User: What surface of the target, a PqqD family protein from Nocardioides, does this nanobody cover?

Target: MTDSGSSAAGVEPDDRAGAGGPADAGTAVWRRATSTAYVESADESDQRVVVLDLDHLELPPYVFEGSAAQIWGCIDGDRTVAEIVHDLAEAFEVPDDVVGPDVREFVDRLRDLGLIVADDVS

Starting nanobody: EVQLVESGGGVVQPGGSLRLSCAASGSISNFIFLAWYRQAPGKQRELVALINLYGDIDSADSVKGRFTISRVNAKDTVYLQMNSLRPEDTALYYCYMFDESDGGYRAYWGQGTLVTVSS

Advisor: The site spans strands carrying Ala37, Tyr38, Val39, Val50 and Leu52, and loops carrying Leu54, Leu57 and Pro61. Every structure and outcome here is a model's prediction, plausible but untested by experiment. Numbering runs sequentially along each chain, not by an antibody scheme.

User: The starting design is the incumbent, with no reliable pose or contacts. Could F33S, L53V and E100D, one mutation in each CDR, tighten its hold?

Advisor: No, the predicted hold is looser. The mutant has no reliable pose either, so contacts offer no explanation.

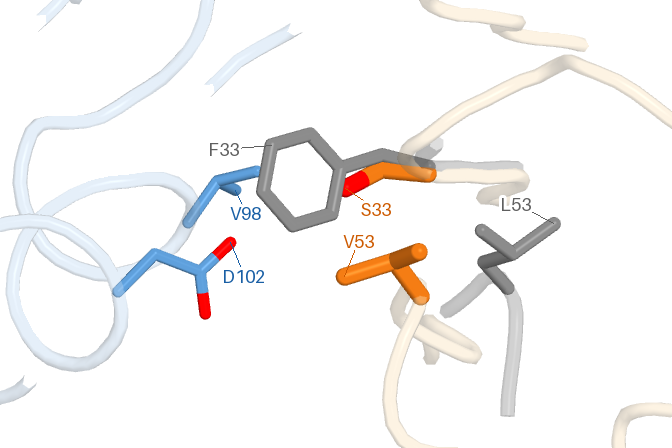
F33S and L53V near target Val98 and Asp102, with old side chains gray, new ones orange and target residues blue. These views use one predicted model apiece and draw its polar contacts as dashes; the text follows the consensus of the predictions, so the two can differ.

User: Does L34Q, at a CDR1 position with no established contacts, lose affinity?

Advisor: No, predicted affinity is about the same. The pose remains uncertain, and the incumbent stays.

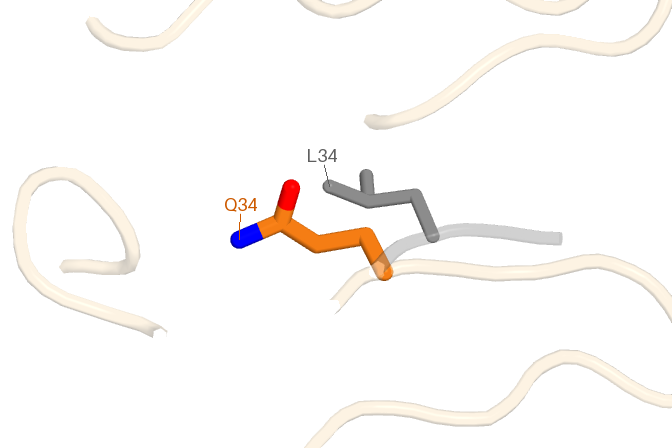
L34Q, with no target residue close enough to draw.

User: Phe98 in CDR3 has no established partner either. Is F98L favourable for binding?

Advisor: Yes, it is predicted to be favourable, and becomes the incumbent. A credible pose appears, with Leu98 against target Pro61. A smaller, nonaromatic side chain probably lets the surfaces meet.

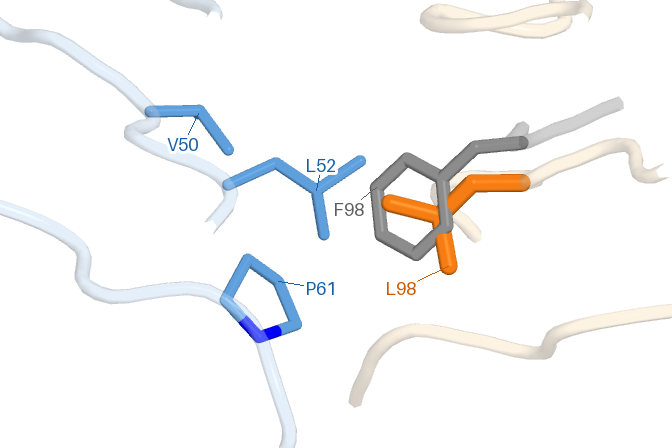
F98L beside target Val50, Leu52 and Pro61.

User: Binder Phe33 now rests on target Ala37, Tyr38, Val39 and Leu52. Any binding penalty from F33L?

Advisor: Yes, a large predicted penalty, and the pose becomes unreliable. Leucine is also hydrophobic, but its branched shape may fit these strands poorly.

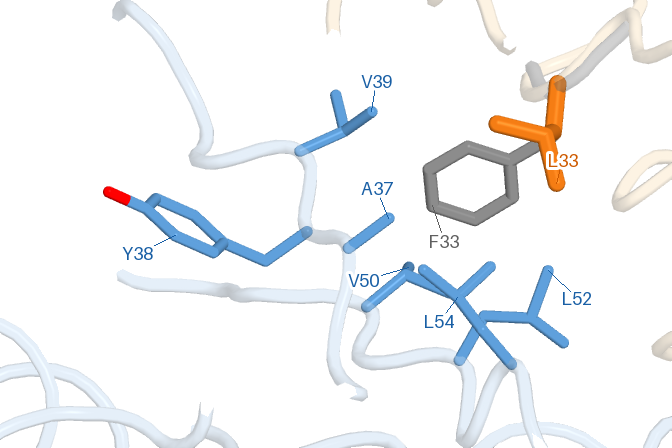
F33L on the earlier pose, near target Ala37, Tyr38, Val39 and Leu52.

User: Besides Phe33's contacts, Leu98 touches target Pro61, while CDR3's Tyr105 hydrogen-bonds to target Arg48 and lies against Val50, Pro61 and Val63. True or false: F33Y, L98G and Y105L together cost binding.

Advisor: True, much of the predicted binding is lost, along with any dependable pose. Three contact residues change at once, so none can be singled out.

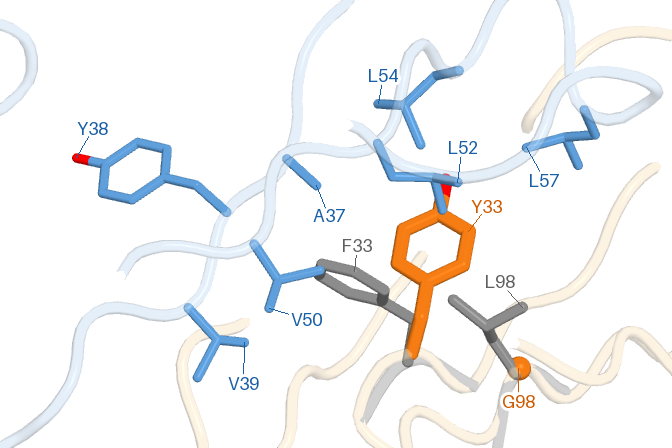
F33Y and L98G on the earlier pose, near target Ala37, Val39, Val50 and Leu52.

User: Asn52 in CDR2 hydrogen-bonds to the backbone of target Tyr38 and touches Val39. Could N52R tighten the hold?

Advisor: No, the modelled hold is looser. Arginine keeps both interactions, but binder Leu50 loses contact with target Ala37. The longer side chain may nudge its neighbours out of place.

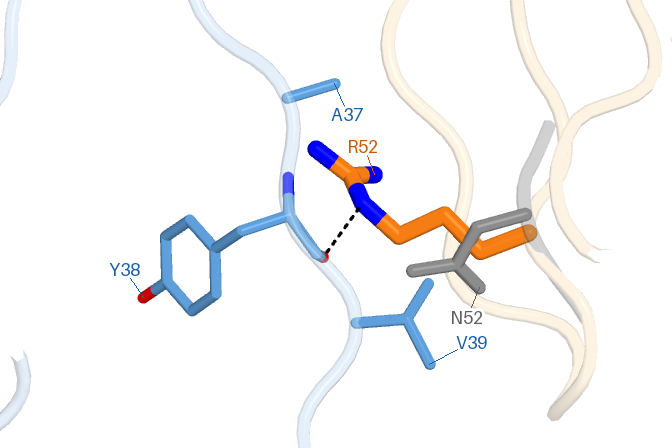
N52R beside target Ala37, Tyr38 and Val39.

User: Does Y105E lose affinity, replacing the tyrosine that meets target Arg48, Val50, Pro61 and Val63?

Advisor: Yes, predicted affinity drops, and no trustworthy pose remains. Glutamate could in principle pair with Arg48, but the other three partners are nonpolar and probably prefer a ring to a charge.

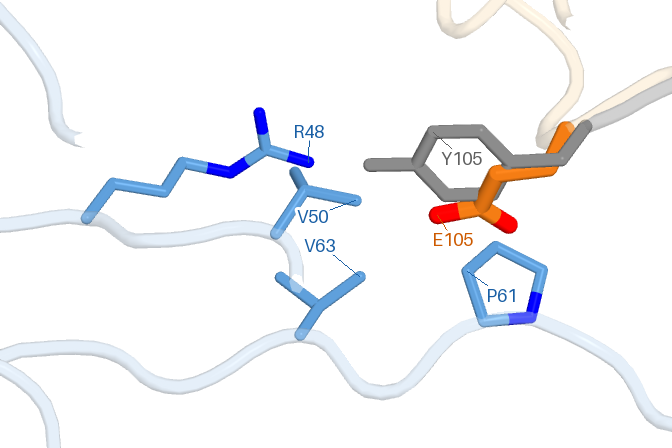
Y105E beside target Arg48, Val50, Pro61 and Val63.

User: Tyr54 in CDR2 leans on target Val39. Is Y54L a favourable change?

Advisor: Yes, the prediction is favourable, and this mutant is the new incumbent. Leucine touches the same valine. A compact hydrophobic group may suffice there, though the contacts don't explain the gain.

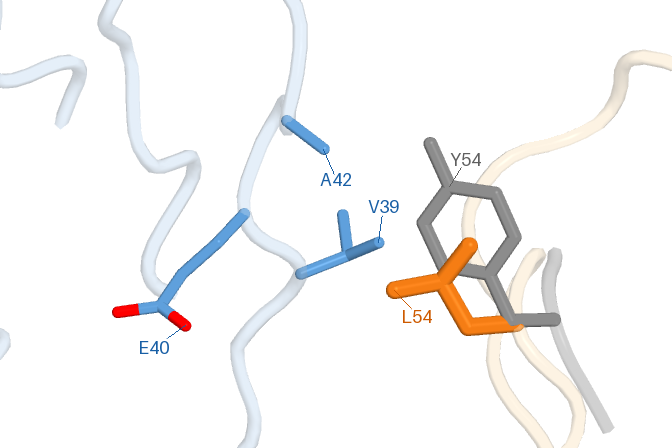
Y54L beside target Val39, Glu40 and Ala42.

User: Tyr96 in CDR3 sits against target Leu52 and Leu57. Any penalty from Y96S?

Advisor: Yes, a heavy computed penalty, with no dependable pose. Serine is probably too small and polar to cover two leucines.

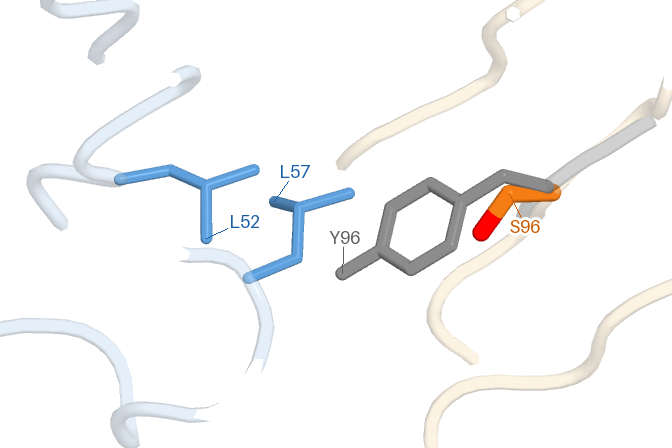
Y96S on the earlier pose, near target Leu52 and Leu57.

User: True or false: L98W, replacing the leucine against target Pro61, costs binding.

Advisor: True, predicted binding falls sharply and the pose becomes uncertain. Since leucine also beats phenylalanine here, the space seems too tight for large rings.

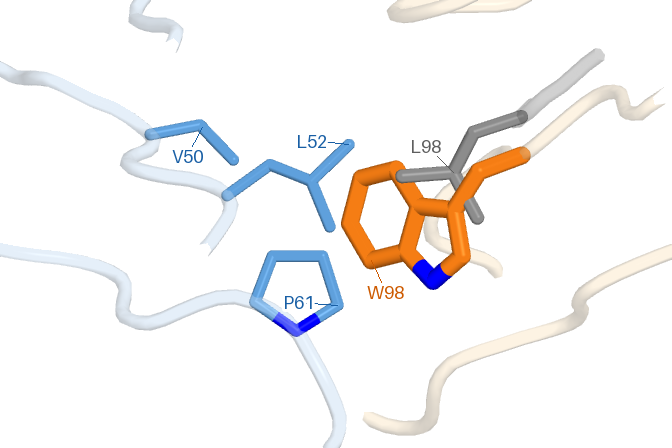
L98W beside target Val50, Leu52 and Pro61.

User: Asp58 in CDR2 only grazes target Thr36 and Ala37. Could D58K tighten the hold?

Advisor: Yes, a tighter hold is predicted, making this the incumbent. Lysine hydrogen-bonds to the backbone of target Thr34 and Thr36 and touches target Leu54, although binder Ile32 leaves target Val50. Lysine's reach probably helps, and it can donate hydrogen bonds to backbone carbonyls, which aspartate cannot.

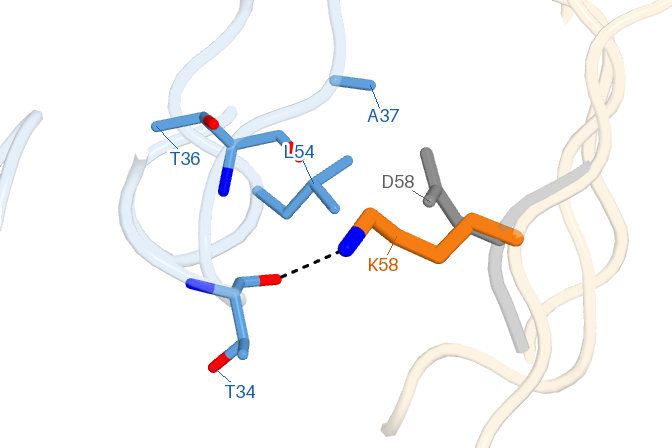
D58K beside target Thr34, Thr36, Ala37 and Leu54.

User: In this pose, binder Leu34 makes no lasting target contact. Does L34Q lose affinity now?

Advisor: No, predicted affinity is preserved, and the incumbent stays. Glutamine makes no lasting contact either, which probably explains the indifference.

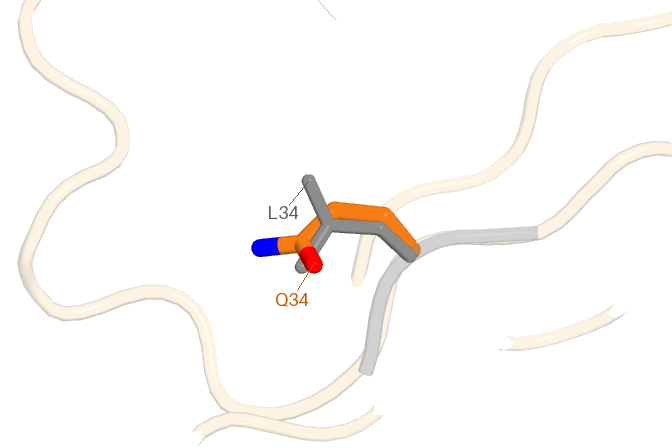
L34Q, again with no target residue near enough to draw.

User: Leu50 in CDR2 rests on target Ala37. Is L50G favourable?

Advisor: No, it is predicted to be strongly unfavourable. Glycine makes no stable contact, and the binder docks differently. Removing the side chain may leave a gap or make CDR2 too flexible.

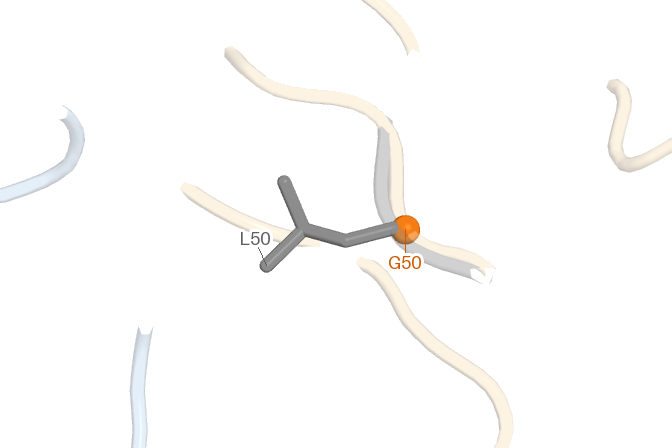
L50G with the old binder laid onto the new pose and no target residue near enough to draw.

User: Any penalty from N52F, replacing the asparagine that meets target Val39 and the Tyr38 backbone?

Advisor: Yes, a large predicted penalty, and no reliable pose. Phenylalanine's side chain cannot hydrogen-bond to the backbone. Since arginine keeps that bond and still fares worse than asparagine, bulk probably matters too.

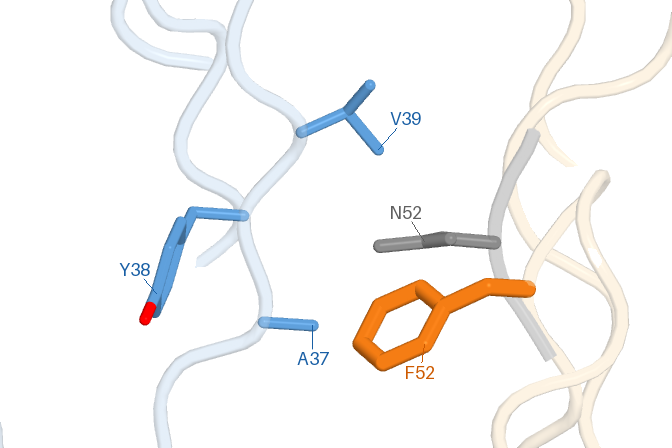
N52F beside target Ala37, Tyr38 and Val39.

User: Binder Leu53 brushes target Val39, Tyr96 covers target Leu52 and Leu57, and CDR3's Gly104 has no steady partner. True or false: L53S, Y96I and G104E together cost binding.

Advisor: False; predicted binding improves, and the mutant becomes the incumbent. Ile96 keeps both leucines, while Ser53 and Glu104 make no lasting contact.

The pose shifts. In the binder's framework, Tyr37 gains target Leu54, and Gln44 touches and hydrogen-bonds to target Asp55. Meanwhile binder Phe33 and Asn52 lose their contact and hydrogen bond, respectively, with target Tyr38, and binder Leu50 leaves target Ala37. The added framework contact may explain the gain, but no single mutation can take the credit.

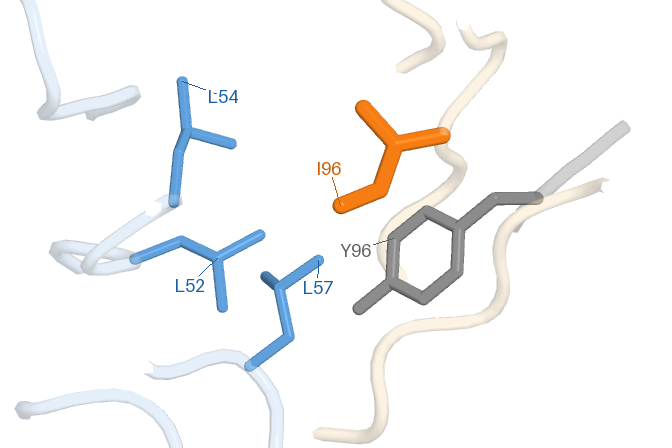
Y96I beside target Leu52, Leu54 and Leu57.

User: Binder Phe33 now touches target Ala37 and Val39. Could F33M tighten the hold?

Advisor: No, the predicted hold stays similar, so the incumbent remains. Methionine keeps only Val39, but binder Ile32 gains target Val39 and binder Leu54 gains target Ala42, perhaps compensating. Methionine may adapt better than leucine does, though the two are compared in different poses.

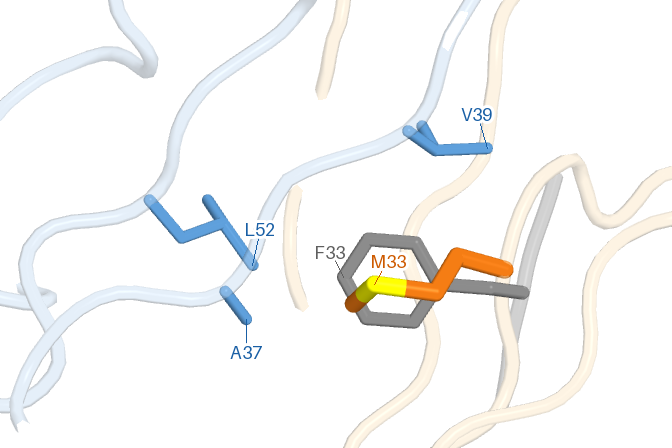
F33M beside target Ala37, Val39 and Leu52.

User: Which design is best overall?

Advisor: The one carrying L53S, Y54L, D58K, Y96I, F98L and G104E. It is predicted to bind far better than the start, with a confidently modelled interface.

Final nanobody: EVQLVESGGGVVQPGGSLRLSCAASGSISNFIFLAWYRQAPGKQRELVALINSLGDIKSADSVKGRFTISRVNAKDTVYLQMNSLRPEDTALYYCIMLDESDGEYRAYWGQGTLVTVSS

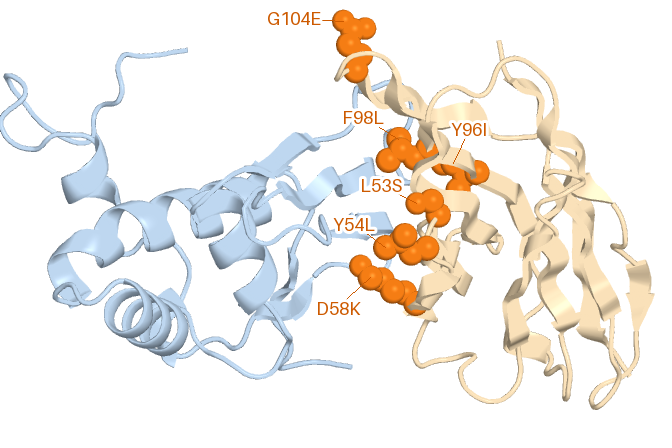
The final complex, target pale blue and binder pale orange, with side chains that differ from the start as orange spheres.

User: What does this target want from a binder?

Advisor: The predictions favour hydrophobic cover of the right size, edged with polar contacts. In CDR3, Ile96 covers target Leu52 and Leu57, helped by Ala107, and Leu98 now meets target Val50. Tyr105 supplies a ring for target Val50, Pro61 and Val63 and a hydrogen bond to Arg48.

On target Ala37 and Val39, binder position 33 suits phenylalanine, with methionine tolerated. Position 58 favours lysine, which in the final pose bonds to the backbone of target Tyr38 and forms a salt bridge with Glu40.

The framework also carries the interface, though no mutation probes it. Binder Tyr37 and Trp109 cover target Leu57, Gln44 and Arg45 engage the target's Leu54–Asp55 loop, and Leu47 pairs its backbone with target Thr34.

In the poses where they are compared, the predictions disfavour large rings at binder position 98, serine at 96, glutamate at 105, leucine at 33, glycine at 50 and bulky replacements for Asn52.